The binder covers a broad surface of the head completion nuclease, running from a helical face rich in alanine and other nonpolar side chains to a neighboring strand and loop that display aromatic rings. Charged residues are scattered around the edges. The binder is an 87-residue minibinder with a long opening loop followed by three helices. All structures and binding outcomes here are computed predictions, not measurements.

Target sequence: MGSYKQGTYIPKNPGKYIGKKLPYYRSAWEYKFMQTVDENMAVIEWASEPISIPYFNPVTNKQSLYVPDFLMVYVDSKGNKHTEIVEIKPRKETFLEHAKTKQDKYRLAMNAAKWQAAAKFCSARGIRFRVINEDHIYRNPK

Starting binder sequence: QEKLPVDYDSQGNKNYKASEEEKNMTPEQEKTFFGYIREMMMLAQSGEPSEADNARLDKVAKDFYQFVADNFPHMREQALKLIKANQ

Predicted complex (target, then binder):
Amino acid sequence: MGSYKQGTYIPKNPGKYIGKKLPYYRSAWEYKFMQTVDENMAVIEWASEPISIPYFNPVTNKQSLYVPDFLMVYVDSKGNKHTEIVEIKPRKETFLEHAKTKQDKYRLAMNAAKWQAAAKFCSARGIRFRVINEDHIYRNPK
Amino acid sequence: QEKLPVDYDSQGNKNYKASEEEKNMTPEQEKTFFGYIREMMMLAQSGEPSEADNARLDKVAKDFYQFVADNFPHMREQALKLIKANQ
């Protein structure tokens, strides 16, 4: 049994938000990420569900669209800008050996295909693609 | 609540049907299929991939599409188009 948390995030720093739709979170982890990038002075722009990336879905056997969770632009300590596409997933959903059922394996196969397409999309554009988990979300670098 | 892996169409509609469908694969095909999936999943999560890492991921993906073309006749045409699109 689990609790359900979702809603519209209202940016405290709306000038940094560049998404076309207001950010909508579907988990506590997404909400925490939104707070983090909104409040982090090094992050100068961010968006929720920023783009659609075509990929081949090996489970449905169709070309489909992948919408990553976030895009962010931040400035590092040297003053250089970086753009990242970010997907949030629990650590246990990021490797195949954790899957307990065939349906779980197929779900992870879809993730692999989505993330391969995202990695290729990002590599071609000088963008970093990251899959992050609860440990990354709750860390605060100083 | 965790986000489930779902496809969205161009209008943002959920397009997830994988949990209710099974692929008809032999045990040998399953092993090969998930071998490619494992490798793609690991390489795609590199975070800071080298040029060699990107080339390896591209090759694994092409090999996967070739496996699909060779082993699933109903998907052969689509798989071959994907391989050619990466030339």

Each mutant is built on and compared with the working design, the best sequence up to that point.

## Mutant 1: Met75Asn and Leu82Phe

Together, Met75Asn and Leu82Phe raise predicted affinity. Both sit in the binder's third helix. Leu82 touches only the target's Phe56, whereas the larger phenylalanine also reaches Tyr55 and Gln63. Position 75 stays against target Asn61. A ring settling among other rings is a plausible source of the gain, though this pair alone cannot establish that. Both substitutions enter the working design.

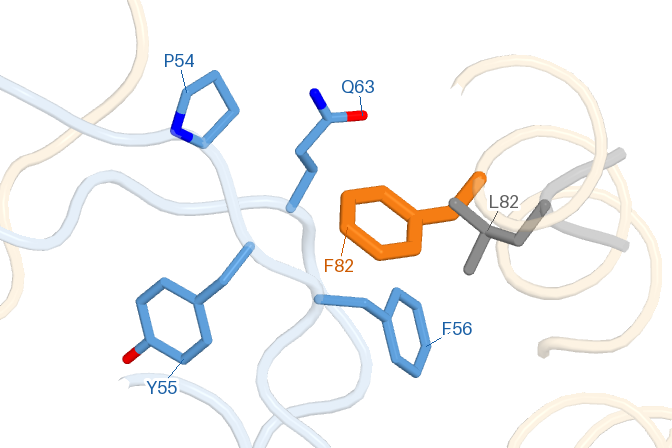
Leu82Phe beside target Tyr55, Phe56 and Gln63, with the old side chain in gray, the new one in orange and target residues in blue. Only one of the repeated predictions is pictured each time, with dashes for its possible hydrogen bonds; the discussion ignores those that don't recur across predictions.

## Mutant 2: Ala18Leu and Phe34Tyr

Combining Ala18Leu with Phe34Tyr is expected to hurt binding. The new leucine, in the opening loop, finds target Val59 and Tyr106. In the first helix, however, Phe34 lies against target Leu96, Lys105 and Tyr106, and tyrosine loses the last of these as the binder shifts. Its hydroxyl may fit poorly here, but either change could be responsible. Neither is kept.

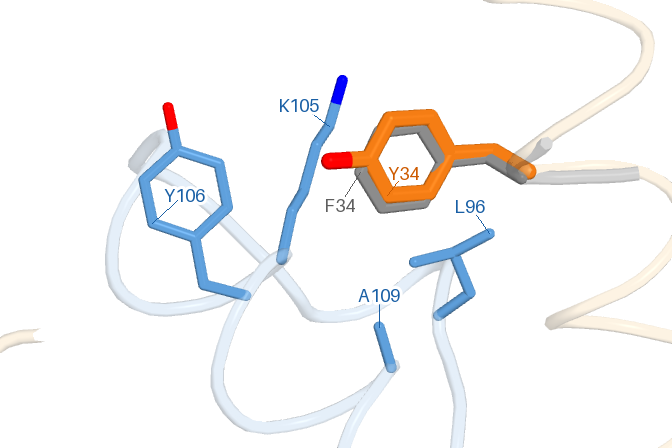
Phe34Tyr among target Leu96, Lys105, Tyr106 and Ala109.

## Mutant 3: Leu4His and Glu48Ser

With Leu4His and Glu48Ser, both in loops, predicted affinity is about the same. Histidine gives up the leucine's contact with target Leu65, while serine hydrogen bonds to target Arg128, which the glutamate rests against. Binder Tyr16 also gains contacts as the pose adjusts, so gains and losses may cancel. The working design stands.

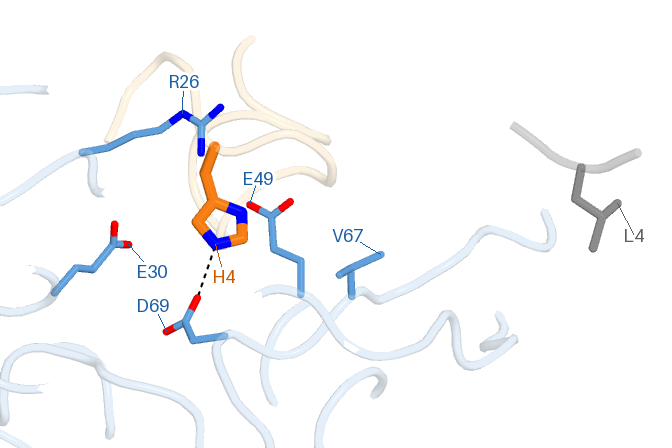
Leu4His with target Glu49, Val67 and Asp69, the old binder overlaid on the new pose.

## Mutant 4: Asn75Ile and Phe82Ser

Predicted affinity is far lower with Asn75Ile and Phe82Ser. The binder cannot be placed reliably, so only the old contacts offer clues. Serine is probably too small and polar to cover target Tyr55 and Phe56 as phenylalanine does, and a branched isoleucine may sit awkwardly beside target Asn61. Both are dropped.

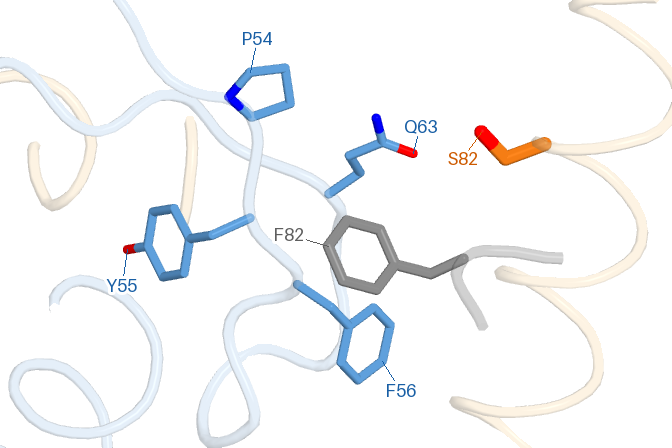
Phe82Ser near target Tyr55, Phe56 and Gln63, with the mutant overlaid on the earlier pose.

## Mutant 5: Asn75Met

Asn75Met, which restores the starting residue, is expected to help. Asparagine meets only target Asn61, while the longer, nonpolar methionine also reaches Phe56 and Pro58, probably shielding them from water. Binder Gln78 moves against target Phe56 too. This becomes the working design. It differs from the start only by Leu82Phe, so that substitution can now be credited with a predicted gain of its own.

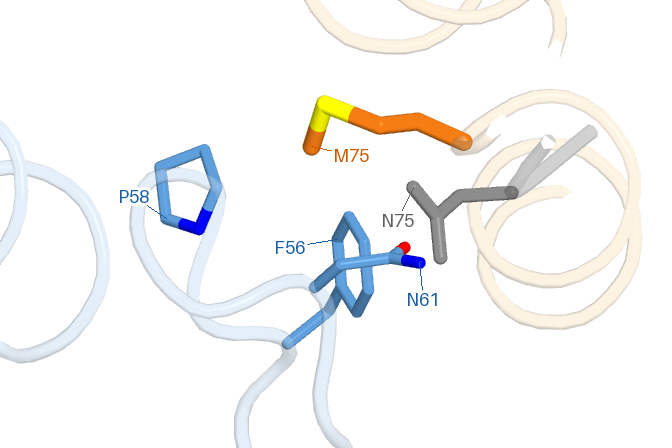
Asn75Met alongside target Phe56, Pro58 and Asn61.

## Mutant 6: Asn13Gln and Leu57Tyr

Asn13Gln with Leu57Tyr is expected to hurt badly, and no dependable binding arrangement emerges. Binder Asn13 is a loop residue with no lasting target contact, whereas Leu57, in the second helix, leans on target Gln116. Crowding by the bulkier tyrosine seems the likelier cause, although the two changes are not separated. The pair is set aside.

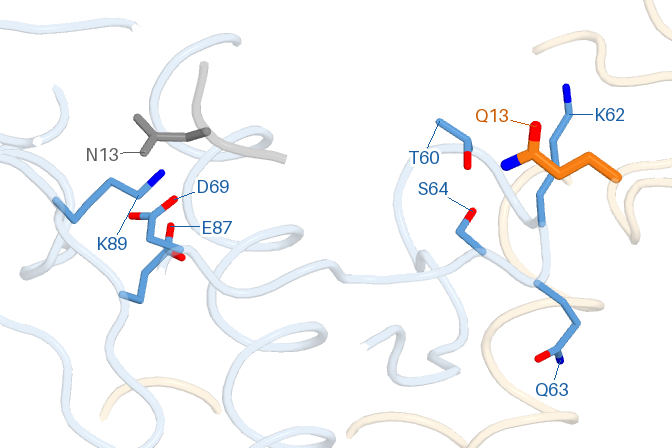
Asn13Gln overlaid on the earlier pose, with target Lys62, Gln63, Ser64 and Lys89.

## Mutant 7: Met41Asn and Asn86Trp

Introducing Met41Asn and Asn86Trp sharply lowers predicted affinity. From the first helix, Met41 nestles among target Thr94, Leu108, Ala112 and Trp115. Short, polar asparagine retains only Ala112, probably leaving this largely nonpolar hollow underfilled. Near the binder's end, tryptophan lies against target Gln116 and Lys120, replacing a backbone hydrogen bond to that lysine. Neither substitution is carried forward.

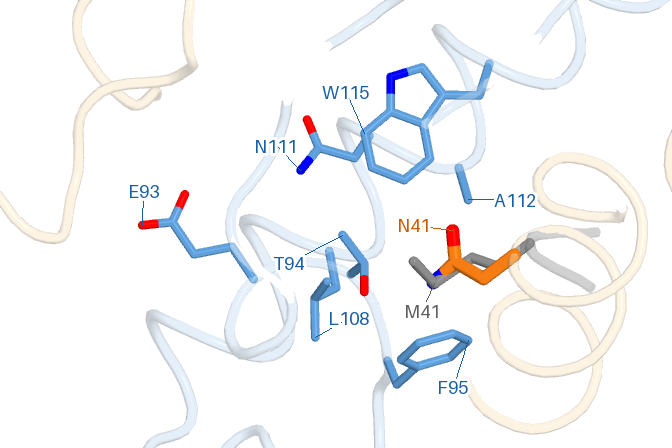
Met41Asn surrounded by target Thr94, Leu108, Ala112 and Trp115.

## Mutant 8: Met40Leu and Gln78Asp

The mutant carrying Met40Leu and Gln78Asp has lower predicted affinity. In the first helix, leucine keeps the methionine's contact with target Gln116 but misses Ala112. In the third, Gln78 rests on target Phe56 and Asn61, while aspartate merely grazes Phe56. Both replacements are shorter, so lost reach could explain the result at either site. The working design is unchanged.

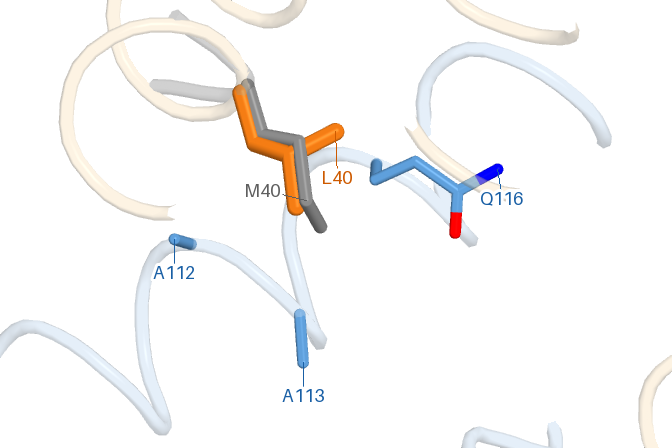
Met40Leu facing target Ala112, Ala113 and Gln116.

## Mutant 9: Gln45Val

On its own, Gln45Val makes predicted affinity much lower. Near the end of the first helix, either residue touches target Trp115 and Val131, but only glutamine can hydrogen bond to the backbone of target Thr94. That bond therefore looks important, and nonpolar contact does not appear to compensate for it. Glutamine stays.

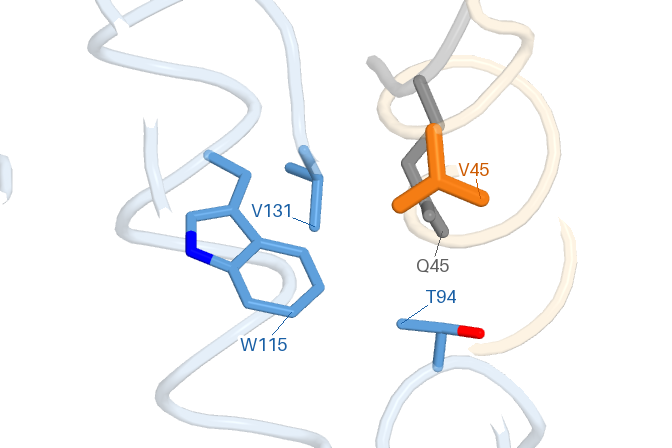
Gln45Val next to target Thr94, Trp115 and Val131.

## Mutant 10: Tyr65Val and Gln78Ile

A large drop in predicted affinity follows Tyr65Val and Gln78Ile, and the binder's placement becomes uncertain. Tyr65, in the second helix, both touches target Phe56 and hydrogen bonds to its backbone. Valine has neither the reach nor the hydroxyl for that job. Isoleucine at 78 alters another partner of the same target ring, so the damage may be shared. Both are discarded.

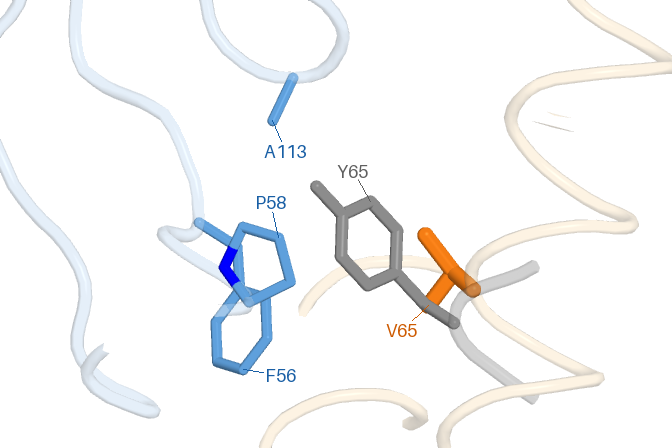
Tyr65Val with target Phe56, Pro58 and Ala113.

## Mutant 11: Ala61Thr

Ala61Thr leaves predicted affinity essentially level. Both residues contact target Gln116 from the second helix, suggesting room for a slightly larger side chain. As the pose shifts, binder Asn54 gains a hydrogen bond to target Ser123, while binder Lys23 loses one to the backbone of target Pro58. The working design keeps alanine.

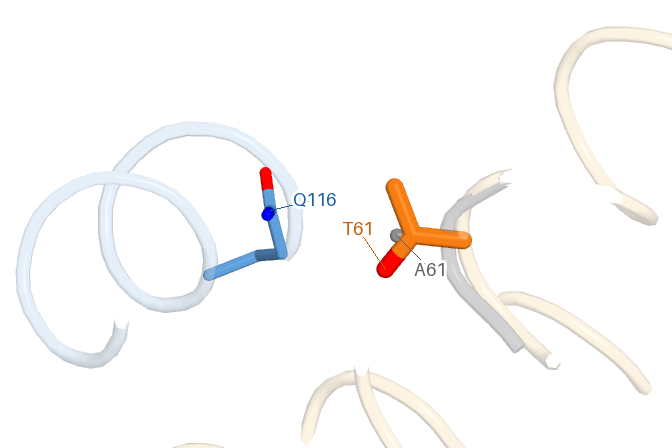
Ala61Thr opposite target Gln116.

## Mutant 12: Lys14Trp and Glu20Met

The loop substitutions Lys14Trp and Glu20Met are expected to hurt. Neither original residue holds steadily to the target. Tryptophan now spreads over target Gln103, Tyr106, Arg107 and Met110, and methionine reaches Val59 and Tyr106. These added contacts do not explain the decline, but they show that touching more surface need not improve a design. Neither change is adopted.

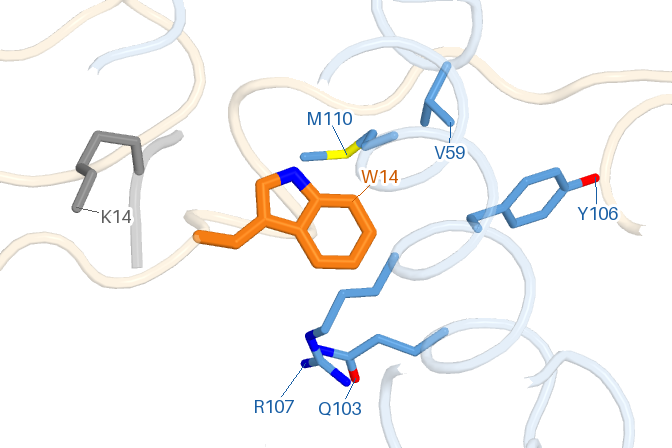
Lys14Trp by target Gln103, Tyr106, Arg107 and Met110, the old binder overlaid on the new pose.

## Mutant 13: Glu22Phe and Met40Tyr

Predicted affinity falls steeply with Glu22Phe and Met40Tyr. Phenylalanine brings a previously unengaged loop position onto target Val59 and Tyr106. Tyrosine keeps the methionine's partners and adds a hydrogen bond to the backbone of target Gln116. But the binder shifts, and its Met25 and Phe34 both lose target Tyr106, suggesting that the new rings displace better contacts. The pair is dropped.

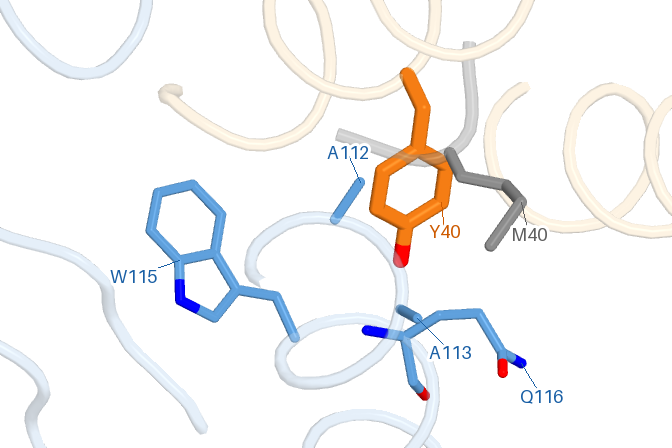
Met40Tyr beside target Ala112, Trp115 and Gln116.

## Mutant 14: Glu22Asp

Glu22Asp is expected to hurt binding. It shortens a loop side chain while preserving its charge, and neither version makes steady contact with the target. The pose moves, and binder Asp9 even gains a salt bridge to target Lys114, so the contacts leave this result unexplained. Glutamate is retained.

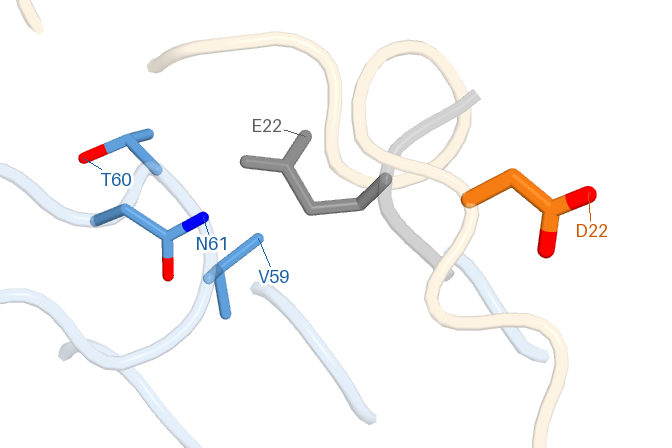
Glu22Asp with target Val59, Thr60 and Asn61.

## Mutant 15: Tyr16Asp and Phe82Tyr

With Tyr16Asp and Phe82Tyr, predicted affinity is higher. Loop position 16 trades contact with target Arg107 and Met110 for a salt bridge to Lys114. At 82, tyrosine preserves the ring contacts with target Tyr55 and Phe56. The new charge pairing is an appealing explanation, but neither substitution is tested alone. Both join the working design.

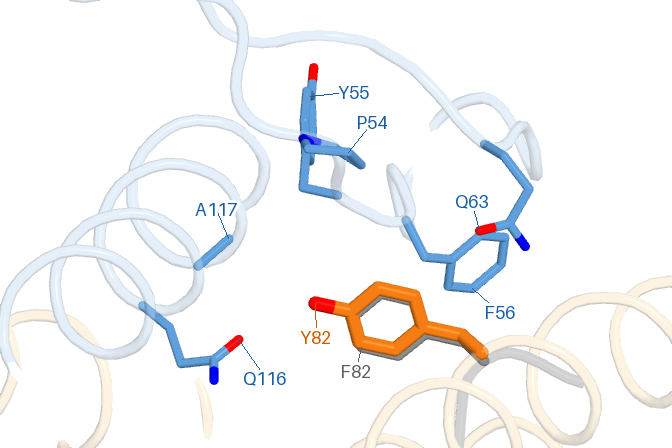
Phe82Tyr among target Tyr55, Phe56, Gln63 and Gln116.

## Mutant 16: Met40Tyr and Leu57Tyr

Pairing Met40Tyr with Leu57Tyr gives far lower predicted affinity and no trustworthy model of the complex. Both original residues press against target Gln116, and Met40 also meets target Ala112. Each tyrosine has already appeared in another strongly disfavored pair, which is consistent with too little room for rings here, though neither is isolated. The working design stays as it is.

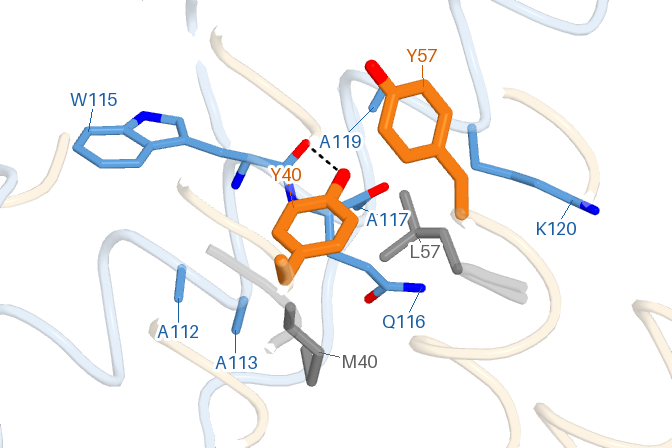
Met40Tyr and Leu57Tyr around target Ala112, Trp115, Gln116 and Lys120.

## What this target wants

The best design overall is mutant 15, which differs from the start by Tyr16Asp and Leu82Tyr. Its predicted affinity is far higher than the starting binder's, and its interface is modelled with confidence.

Final binder sequence: QEKLPVDYDSQGNKNDKASEEEKNMTPEQEKTFFGYIREMMMLAQSGEPSEADNARLDKVAKDFYQFVADNFPHMREQALKYIKANQ

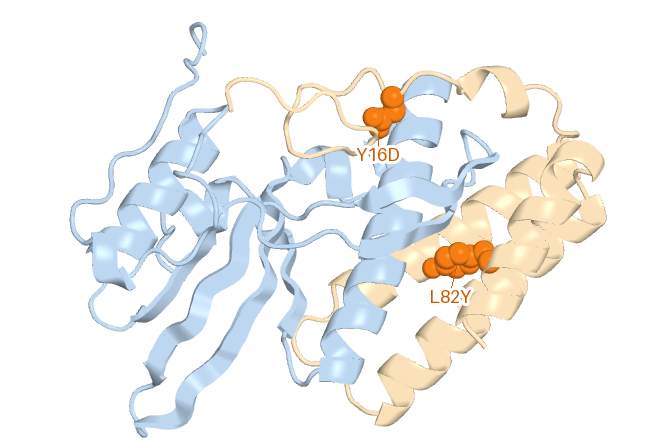
The final complex, with the target in pale blue, the binder in pale orange and side chains that differ from the start as orange spheres.

On the target's helical face, the predictions favor flexible nonpolar side chains beside a well-placed hydrogen bond. Binder Met41 fills the space by target Leu108 and Trp115, binder Met40 and Leu57 flank target Gln116, and binder Phe34 covers target Leu96 and Tyr106. The clearest evidence is for glutamine at binder position 45, bonded to the backbone of target Thr94.

Around target Phe56, the predictions favor an aromatic ring at binder position 82 and methionine at 75, supported by Tyr65 and Gln78. At the edges, the best design pairs opposite charges, including binder Asp16 with target Lys114.

The predictions argue against shortening the central side chains, placing tyrosine at binder positions 40 and 57, or adding bulky nonpolar residues to the opening loop just to gain contacts. Most of these warnings come from paired substitutions, so they apply more firmly to the combinations than to any single residue.